# Supplementary Note: Mutational Analysis of an Antibody Fv against a Helix-Turn-Helix Domain Protein

The binder covers a largely helical surface of its target, with one neighbouring loop, on the helix-turn-helix domain-containing protein from Curtobacterium. The surface is mixed: exposed aromatic and greasy side chains sit among glutamines, lysines and a glutamate. The binder is an antibody Fv with a heavy chain (HC) and a light chain (LC). Every structure and every binding effect described here is computed; none is measured.

Target sequence: MTVDAPMKTELPSPRLRRLLTLAETADALRKNESQLRWMIQQKTAPPHAKVGGRIYFDADLLAAWLDEQFEASA

Starting design: VH: EVQLVESGGGLVQPGGSLRLSCAASGFTIILGPMHWVRQAPGKGLEWVASIDAYDGETYYADSVKGRFTISADTSKNTAYLQMNSLRAEDTAVYYCARIKNSPFDIDNTSLAYWGQGTLVTVSS VL: DIQMTQSPSSLSASVGDRVTITCRASQDIGNLLAWYQQKPGKAPKLLIYSASSLASGVPSRFSGSRSGTDFTLTISSLQPEDFATYYCQQFDINTGKRTFGQGTKVEIK

The predicted pose of the binder on its target:
Amino acid sequence: MTVDAPMKTELPSPRLRRLLTLAETADALRKNESQLRWMIQQKTAPPHAKVGGRIYFDADLLAAWLDEQFEASA
Amino acid sequence: EVQLVESGGGLVQPGGSLRLSCAASGFTIILGPMHWVRQAPGKGLEWVASIDAYDGETYYADSVKGRFTISADTSKNTAYLQMNSLRAEDTAVYYCARIKNSPFDIDNTSLAYWGQGTLVTVSS
Amino acid sequence: DIQMTQSPSSLSASVGDRVTITCRASQDIGNLLAWYQQKPGKAPKLLIYSASSLASGVPSRFSGSRSGTDFTLTISSLQPEDFATYYCQQFDINTGKRTFGQGTKVEIK
């Protein structure tokens, strides 16, 4: 069952999203592309989408994903 | 502080319906998959369903396929389990759970975060 | 689907004993196996992930190992707070499904 939740339907967003390629994302995570593809297969990778046949990551969501790894214990 | 809070459990007759909620705080459900796991009284754990809220991909155990629907509302940071055509064997405590995202442990698919559970009783 | 066979179903042991619990997968699952502890009335708690990695905050007396499709949880010196039921759990990357073992109840003598 697919859920299509509207995240920003009330915000006109004329600016382009900052997209990262698979290679750029792997480098940002200090991984190689094979490791990132493995994470995609295991459903453990950051949010991503296939656009025009290629895999892309939203840079802001990647940053949020990384922030969760480094949150202080409190 | 990471928290998962289930709600919506209760007593329902066979053939009835019930919707469970899992409200998340301390992390954002669009960033990783959400899971439901159940435990019948005195029995073991059984995975029920999973959803990746970012792309809407869903997975179901064969025992619930066609009767249960997992969904998510990212604006409320909440996952749901719609349970239809309920049977006595669906009686269980229902937990929601989540993996810990990690670029450091690329083989980590385990359920690190769990809620307290909500009881569903299906009885005439 | 992948079947997980967990043994024993229950055991009794004394404080200080070495306790071993096993799970066998019906096919190769690599290291995609976790161990959980569950005390009565509580949610499960992750102990071991990726077959042998200790989760944060888990005492070092817990360890996990793999030999082929056989997986072992070991408690090197059983403590009174280790009275609980233990479950293994595998993730099938081909189907997206998860399967738990039947559980092992550990009782302190």

Residues are numbered sequentially along each chain shown. In the starting model, target W65 and E68 face CDR-H1 and CDR-H3, the target loop at P47 and H48 meets CDR-H2, and target W38 and Q42 lie between CDR-H3 and the light chain. Each mutant below is compared with the incumbent, the best design so far.

## 1. HC T28A and I30N

Both mutations fall in CDR-H1. In the starting design, T28 sits at the edge of contact with target E68, and I30 is similarly marginal to P47.

T28A with I30N, and the consequence for complex formation with the target: a large predicted loss. The incumbent stays. The model finds no settled placement for this mutant, so no new contacts can be read. Asparagine's polarity may suit this greasy edge poorly, but the pair is not separated.

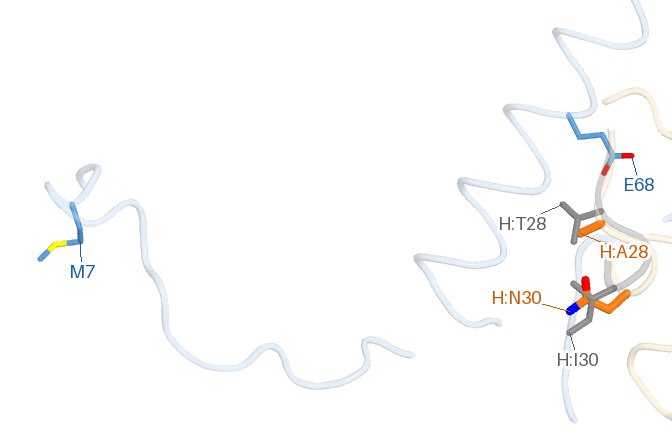
HC T28A and I30N near target M7 and E68, with old side chains in gray, new ones in orange and target residues in blue. Throughout, dashed lines are the polar contacts of just the one model drawn; the discussion ignores those that don't recur across predictions.

## 2. HC Y54S and T109S, LC L32F and F91P

Y54 (CDR-H2) lies against target P47, H48 and L61. T109 (CDR-H3) and LC F91 (CDR-L3) both rest on Q42, which LC L32 (CDR-L1) only grazes.

Put simply, these four mutations are predicted to make the binder hold the target much less tightly. The incumbent stays. Again the modelled complex has no reliable arrangement. Serine at 54 gives up a large aromatic surface, a plausible contributor among four changes.

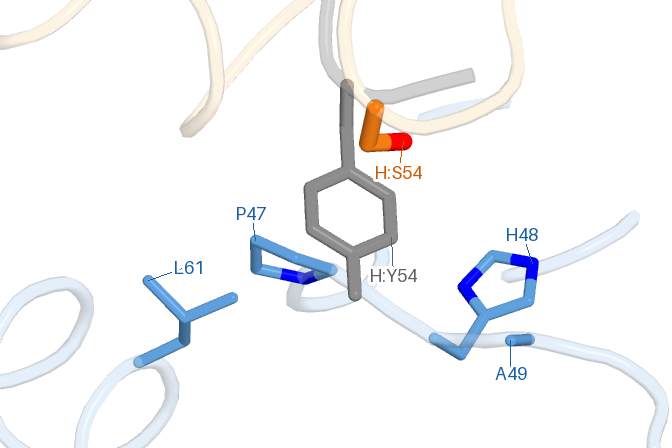
HC Y54S beside target P47, H48, A49 and L61.

## 3. HC R98W and F104Q

Both residues belong to CDR-H3. R98 forms a salt bridge with target E68, and F104 lies against F70.

R98W with F104Q is called far worse by the model, and the incumbent stays. No dependable pose emerges. Tryptophan cannot replace arginine's positive charge opposite E68, which probably matters, although the loss of F104's ring may contribute too.

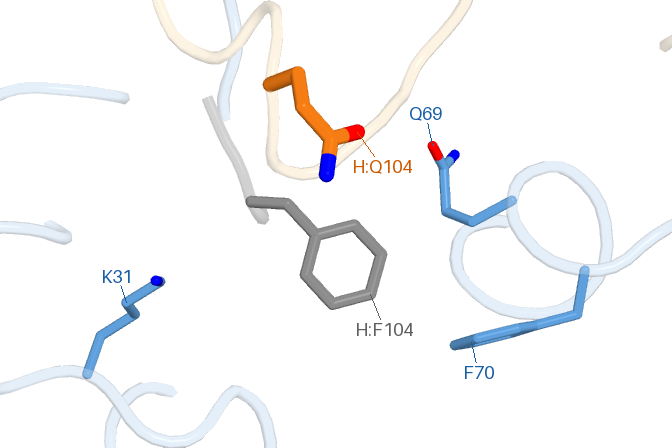
HC F104Q, laid onto the earlier design's pose, near target K31, Q69 and F70.

## 4. HC P33L and P103I

P33 (CDR-H1) is only marginally in reach of target K43. P103 (CDR-H3) rests on W65 and Q69, and its backbone hydrogen-bonds to K31.

With P33L and P103I in place, binding to the target rises, per model. This mutant becomes the incumbent. L33 now lies against K43. I103 adds L29 to its contacts, and its backbone bonds to both K31 and Q69. Y59 loses its hydrogen bond to K43. The extra greasy contact likely helps, but the two mutations share the credit.

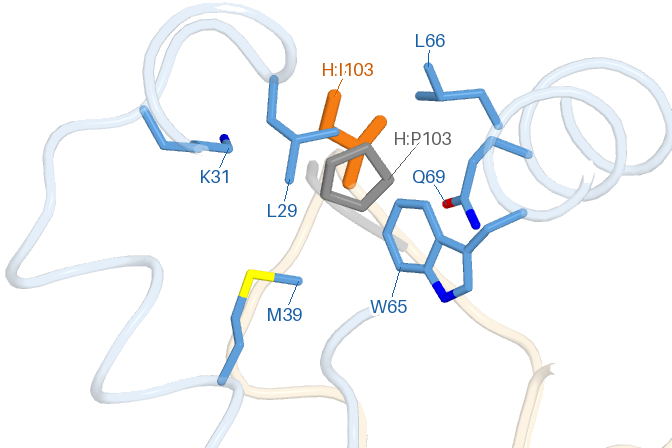
HC P103I among target L29, K31, M39, W65, L66 and Q69.

## 5. HC R98I and N101S

R98 still pairs with target E68. N101, also in CDR-H3, rests on W65, hydrogen-bonds to E68 and makes a backbone hydrogen bond to Q69.

R98I with N101S, and the consequence for complex formation: another large predicted loss. The incumbent stays. The model cannot place the mutant with confidence. Isoleucine is uncharged, so the salt bridge to E68 cannot form; that is the likeliest problem, though N101S is not excluded.

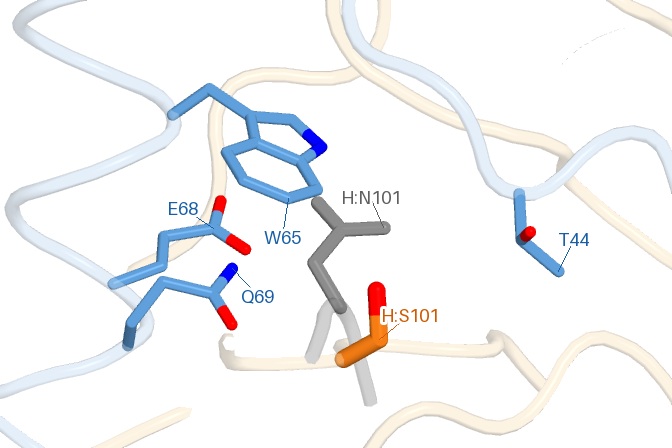
HC N101S, laid onto the earlier design's pose, near target T44, W65, E68 and Q69.

## 6. HC D52Q and N101L

D52 (CDR-H2) has no steady target contact. N101 keeps the contacts with W65, E68 and Q69 described above.

Put simply, this pair is predicted to make the binder hold the target more tightly, and it becomes the incumbent. Q52 still contacts nothing steadily, and L101 sits only loosely near T44, W65, E68 and Q69. Y54 gains hydrogen bonds to H48, including its backbone, while L31 and Y54 both leave L61, and S102 loses a backbone hydrogen bond to Q69. The new bonds at H48 may help, but the contacts do not fully explain the gain.

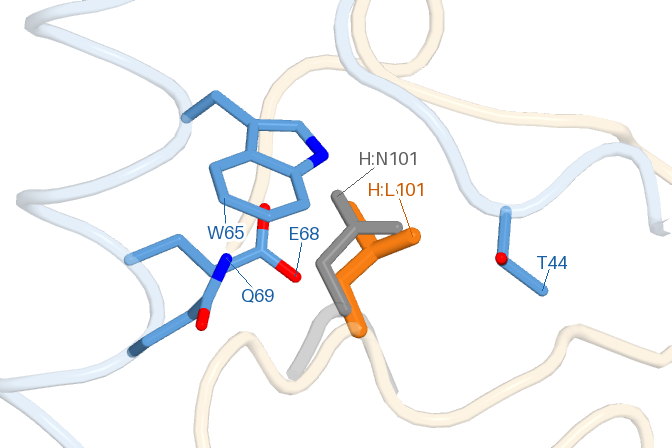
HC N101L near target T44, W65, E68 and Q69.

## 7. HC L101G and S102M

These neighbours sit in CDR-H3. L101 is loosely placed near target T44, W65, E68 and Q69; S102 is just within reach of W65 and Q69.

L101G with S102M is called far worse by the model. The incumbent stays. No trustworthy pose results. Glycine removes the greasy side chain at 101 altogether, a possible cause that S102M leaves unproven.

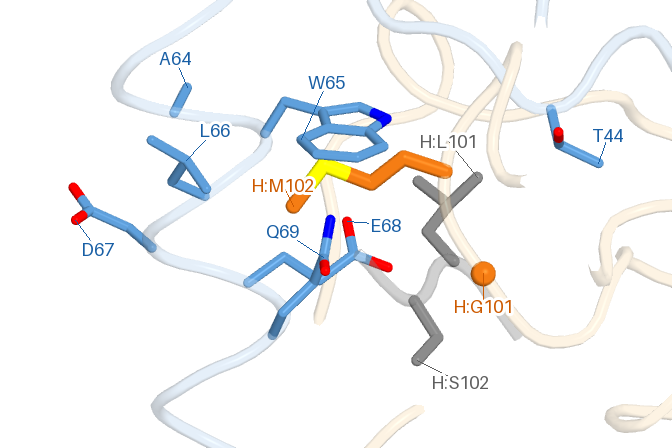
HC L101G and S102M, laid onto the earlier design's pose, near target T44, A64, W65, L66, D67, E68 and Q69.

## 8. HC L101M, S102N and F104S, LC G96F

L101 and S102 have the same loose contacts as before, and F104 rests on target F70. LC G96 (CDR-L3) comes just within reach of K43.

With these four mutations, binding drops sharply, per model, and the incumbent stays. Yet several contacts improve: M101 lies against W65, both M101 and N102 make backbone hydrogen bonds to Q69, and F96 covers K43. Against that, S104 leaves F70, F27 leaves E68, I30 leaves L61 and Y59 leaves K43. Swapping an aromatic ring for small, polar serine may be costly, but the contacts do not settle the matter.

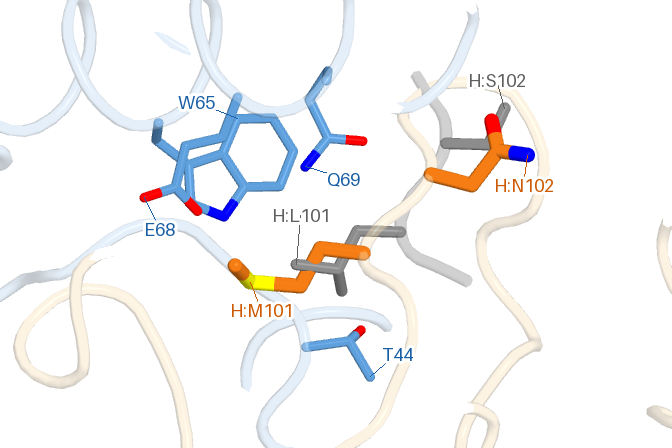
HC L101M and S102N near target T44, W65, E68 and Q69.

## 9. HC F27V, S102D and D107G, LC L32Y

F27 (CDR-H1) rests on target E68, S102 is marginal to W65 and Q69, and D107 (CDR-H3) hydrogen-bonds to W38. LC L32 grazes Q42.

The four mutations together, and their consequence for complex formation: a predicted gain. This mutant becomes the incumbent. V27 keeps E68 and D102 stays marginal to Q69, while G107 loses the bond to W38. LC Y32, however, hydrogen-bonds to W38 and Q42 and lies against Q42. L101 now rests firmly on W65 and E68. Tyrosine's combination of ring and polar group plausibly suits this mixed patch, though the gain belongs to the whole set.

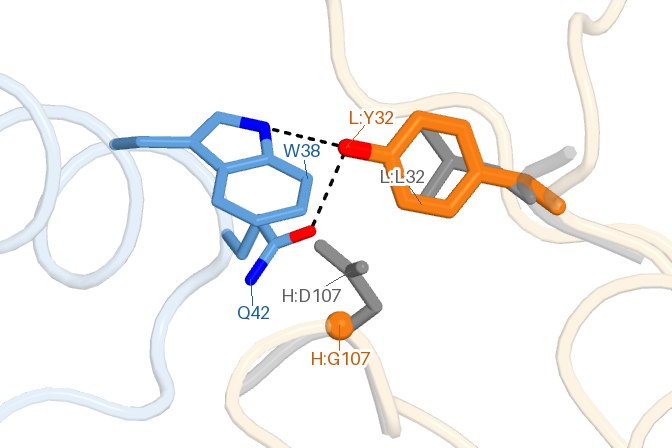
LC L32Y and HC D107G near target W38 and Q42.

## 10. HC L31F and Y59G, LC F91W and I93L

L31 (CDR-H1) lies against target P47, A64 and W65, and Y59 (CDR-H2) against K43. In CDR-L3, F91 covers Q42, and I93 covers Q41 and Q42.

Put simply, this mutant is predicted to hold the target less tightly, and the incumbent stays. F31 adds E68, W91 adds K43 and L93 keeps both glutamines. G59 has no side chain to reach K43, which may outweigh those additions; I99 also leaves T44.

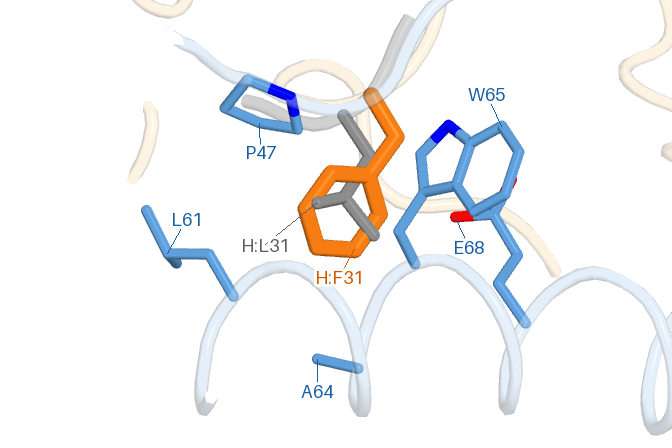
HC L31F near target P47, L61, A64, W65 and E68.

## 11. HC I30V, Y59T, I99M and L101V

I30 lies against target L61, Y59 against K43, I99 (CDR-H3) against T44, and L101 against W65, E68 and Q69.

The model calls this combination worse. The incumbent stays. V30 loses L61 and only skims P47, T59 has no steady contact, and V101 keeps W65 but gives up E68 and Q69 for T44. M99 holds T44. Three of the four replacements are smaller, so lost contact area is a reasonable explanation.

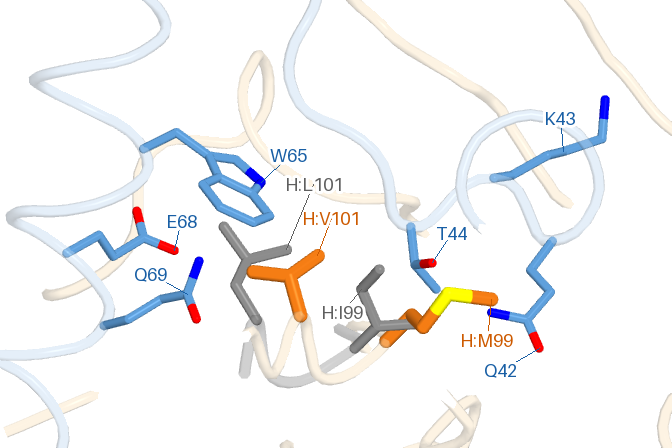
HC L101V and I99M near target Q42, K43, T44, W65, E68 and Q69.

## 12. HC D55N and LC N94D

Neither D55 (CDR-H2) nor LC N94 (CDR-L3) has a steady target contact.

With D55N and N94D, binding holds about steady, per model, and the incumbent stays. N55 remains clear of the target and D94 only skims Q41. Changes this far from the main contacts would be expected to matter little.

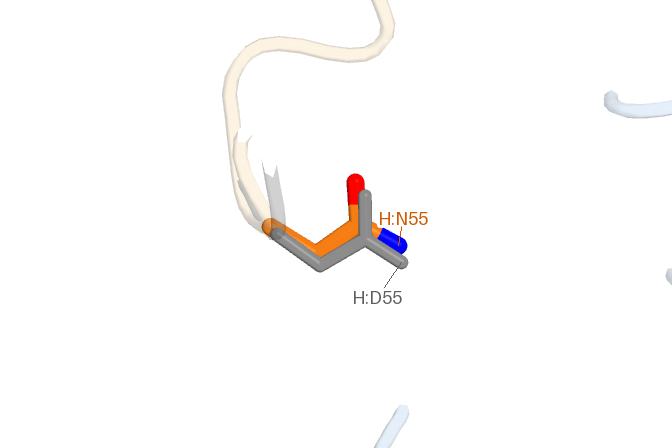
HC D55N, with no target residue close enough to be drawn.

## 13. HC D55N and LC R98Y

D55 is mutated as in the previous mutant, now alongside LC R98 (CDR-L3), which also has no steady target contact.

D55N with LC R98Y, and the consequence for complex formation: a large predicted loss. The incumbent stays. Neither new residue contacts the target, and LC Y32 even gains contact with W38. Suspicion falls on R98Y, since D55N is tolerated beside N94D, but the contacts offer no explanation.

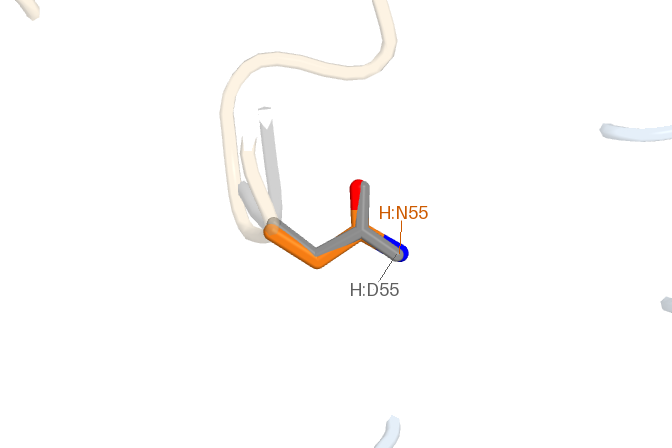
HC D55N in the mutant that also carries LC R98Y, with no target residue close enough to be drawn.

## 14. HC Y54L and Y113N

Y54 lies against target P47 and H48 and hydrogen-bonds to H48. Y113 (CDR-H3) has no steady target contact.

Put simply, the pair is predicted to make the binder hold the target far less tightly. The incumbent stays, and the mutant has no well-defined pose. Leucine is greasy but cannot hydrogen-bond to H48 through its side chain, a likely weakness; the share due to Y113N is unknown.

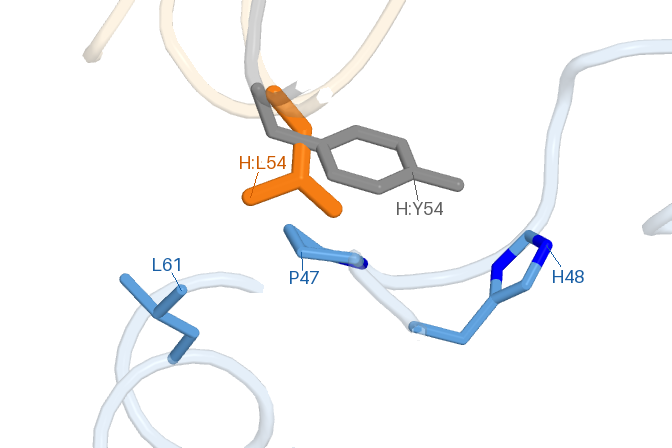
HC Y54L, laid onto the earlier design's pose, near target P47, H48 and L61.

## 15. HC Y54M, L101S, I106L and Y113M

Y54, L101 and Y113 are as described above. I106 (CDR-H3) lies against target Q35, W38 and M39, and its backbone hydrogen-bonds to Q42.

The model calls this mutant far worse, and the incumbent stays. Once more there is no settled pose. Y54M gives up the aromatic ring and L101S the greasy contact, so either could contribute; I106L cannot be judged separately.

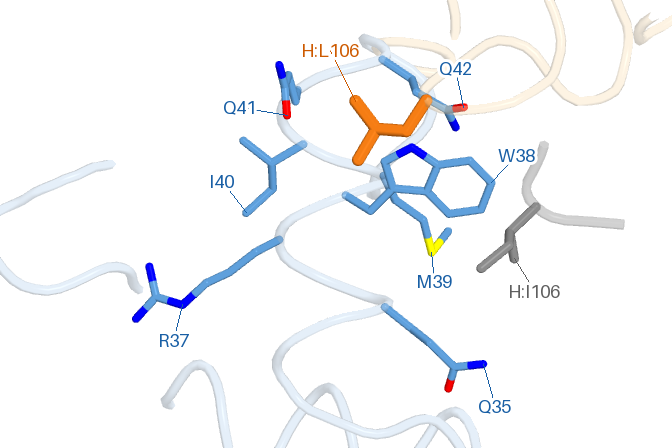
HC I106L, laid onto the earlier design's pose, near target Q35, R37, W38, M39, I40, Q41 and Q42.

## 16. HC I30R and D102G

I30 rests on target L61, and D102 is marginal to Q69.

With I30R and D102G, binding drops sharply, per model. The incumbent stays. R30 still lies against L61 and G102 remains marginal to Q69, but I106 loses its backbone hydrogen bond to Q42. A charged arginine is probably a poor match for greasy L61, though D102G may share the blame.

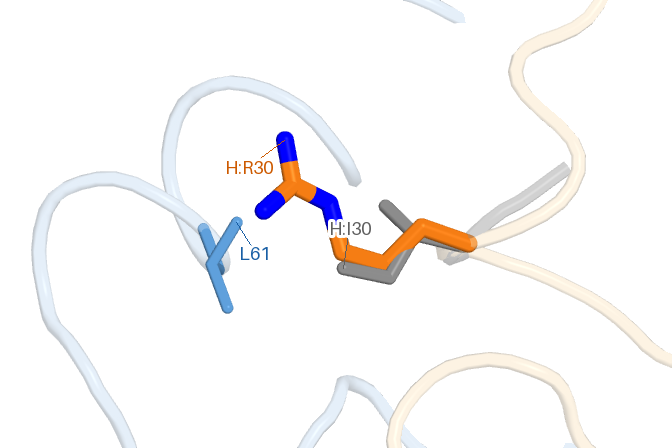
HC I30R near target L61.

## 17. HC L33P and Y54K

L33 lies against target K43. Y54 rests on P47 and H48 and hydrogen-bonds to H48.

L33P with Y54K, and the consequence for complex formation: a predicted loss. The incumbent stays. P33 keeps K43, and K54 touches P47 and L61 but loses H48. L31 gains E68 and Q52 gains K43, evidently without compensating. Losing tyrosine's ring and its bond to H48 is the likelier cause.

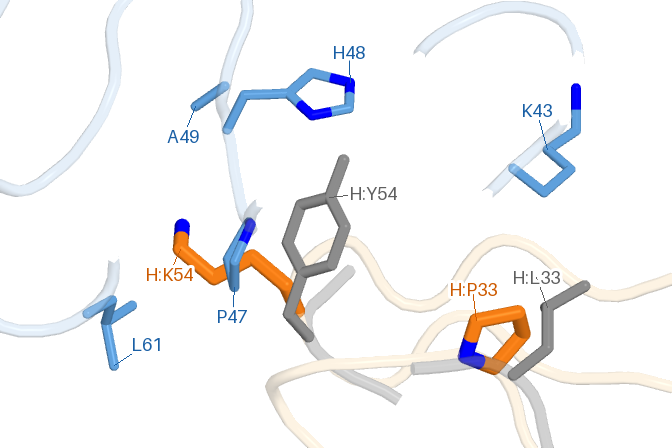
HC Y54K and L33P near target K43, P47, H48, A49 and L61.

## The best design

The mutant of section 9 is the overall best, and its predicted binding is far better than that of the starting design.

Final design: VH: EVQLVESGGGLVQPGGSLRLSCAASGVTIILGLMHWVRQAPGKGLEWVASIQAYDGETYYADSVKGRFTISADTSKNTAYLQMNSLRAEDTAVYYCARIKLDIFDIGNTSLAYWGQGTLVTVSS VL: DIQMTQSPSSLSASVGDRVTITCRASQDIGNYLAWYQQKPGKAPKLLIYSASSLASGVPSRFSGSRSGTDFTLTISSLQPEDFATYYCQQFDINTGKRTFGQGTKVEIK

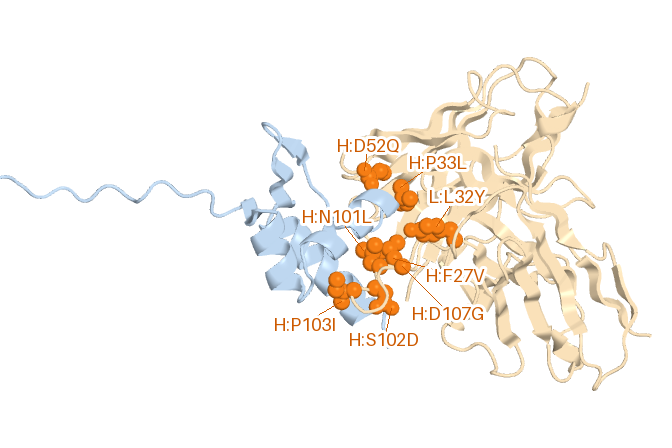
The whole final complex, with the target in pale blue, the binder in pale orange and the side chains that differ from the start as orange spheres.

## What this target wants from a binder

The predictions favor a heavy chain that does most of the work. Target E68 calls for a positive charge, supplied by HC R98; both uncharged replacements tested there come with large predicted losses, each alongside another mutation. The P47 and H48 loop favors tyrosine at HC 54, an aromatic that also hydrogen-bonds: serine, leucine, methionine and lysine all appear in mutants predicted to be weaker.

Around target W65, the predictions favor greasy side chains of moderate size, with leucine at HC 31 and 101 and isoleucine at 103. At 101, glycine, serine, valine and methionine all occur in losing combinations. Isoleucine at HC 30 suits L61 better than the polar, charged or smaller alternatives appear to. HC Y59 is worth keeping against K43, since both mutants that replace it are predicted to be weaker. HC F104 also merits caution, as both polar replacements accompany large predicted losses.

On the light chain, tyrosine at 32 suits the patch formed by W38 and Q42, whereas phenylalanine there appears only in a losing set. LC R98 is best left alone, even without a visible contact. Most of these mutations are tested in company, so the lessons are leanings, not isolated effects. The predictions advise against removing the charge opposite E68, against shrinking or polarizing the greasy contacts at W65 and L61, and against assuming that added contacts alone improve predicted binding.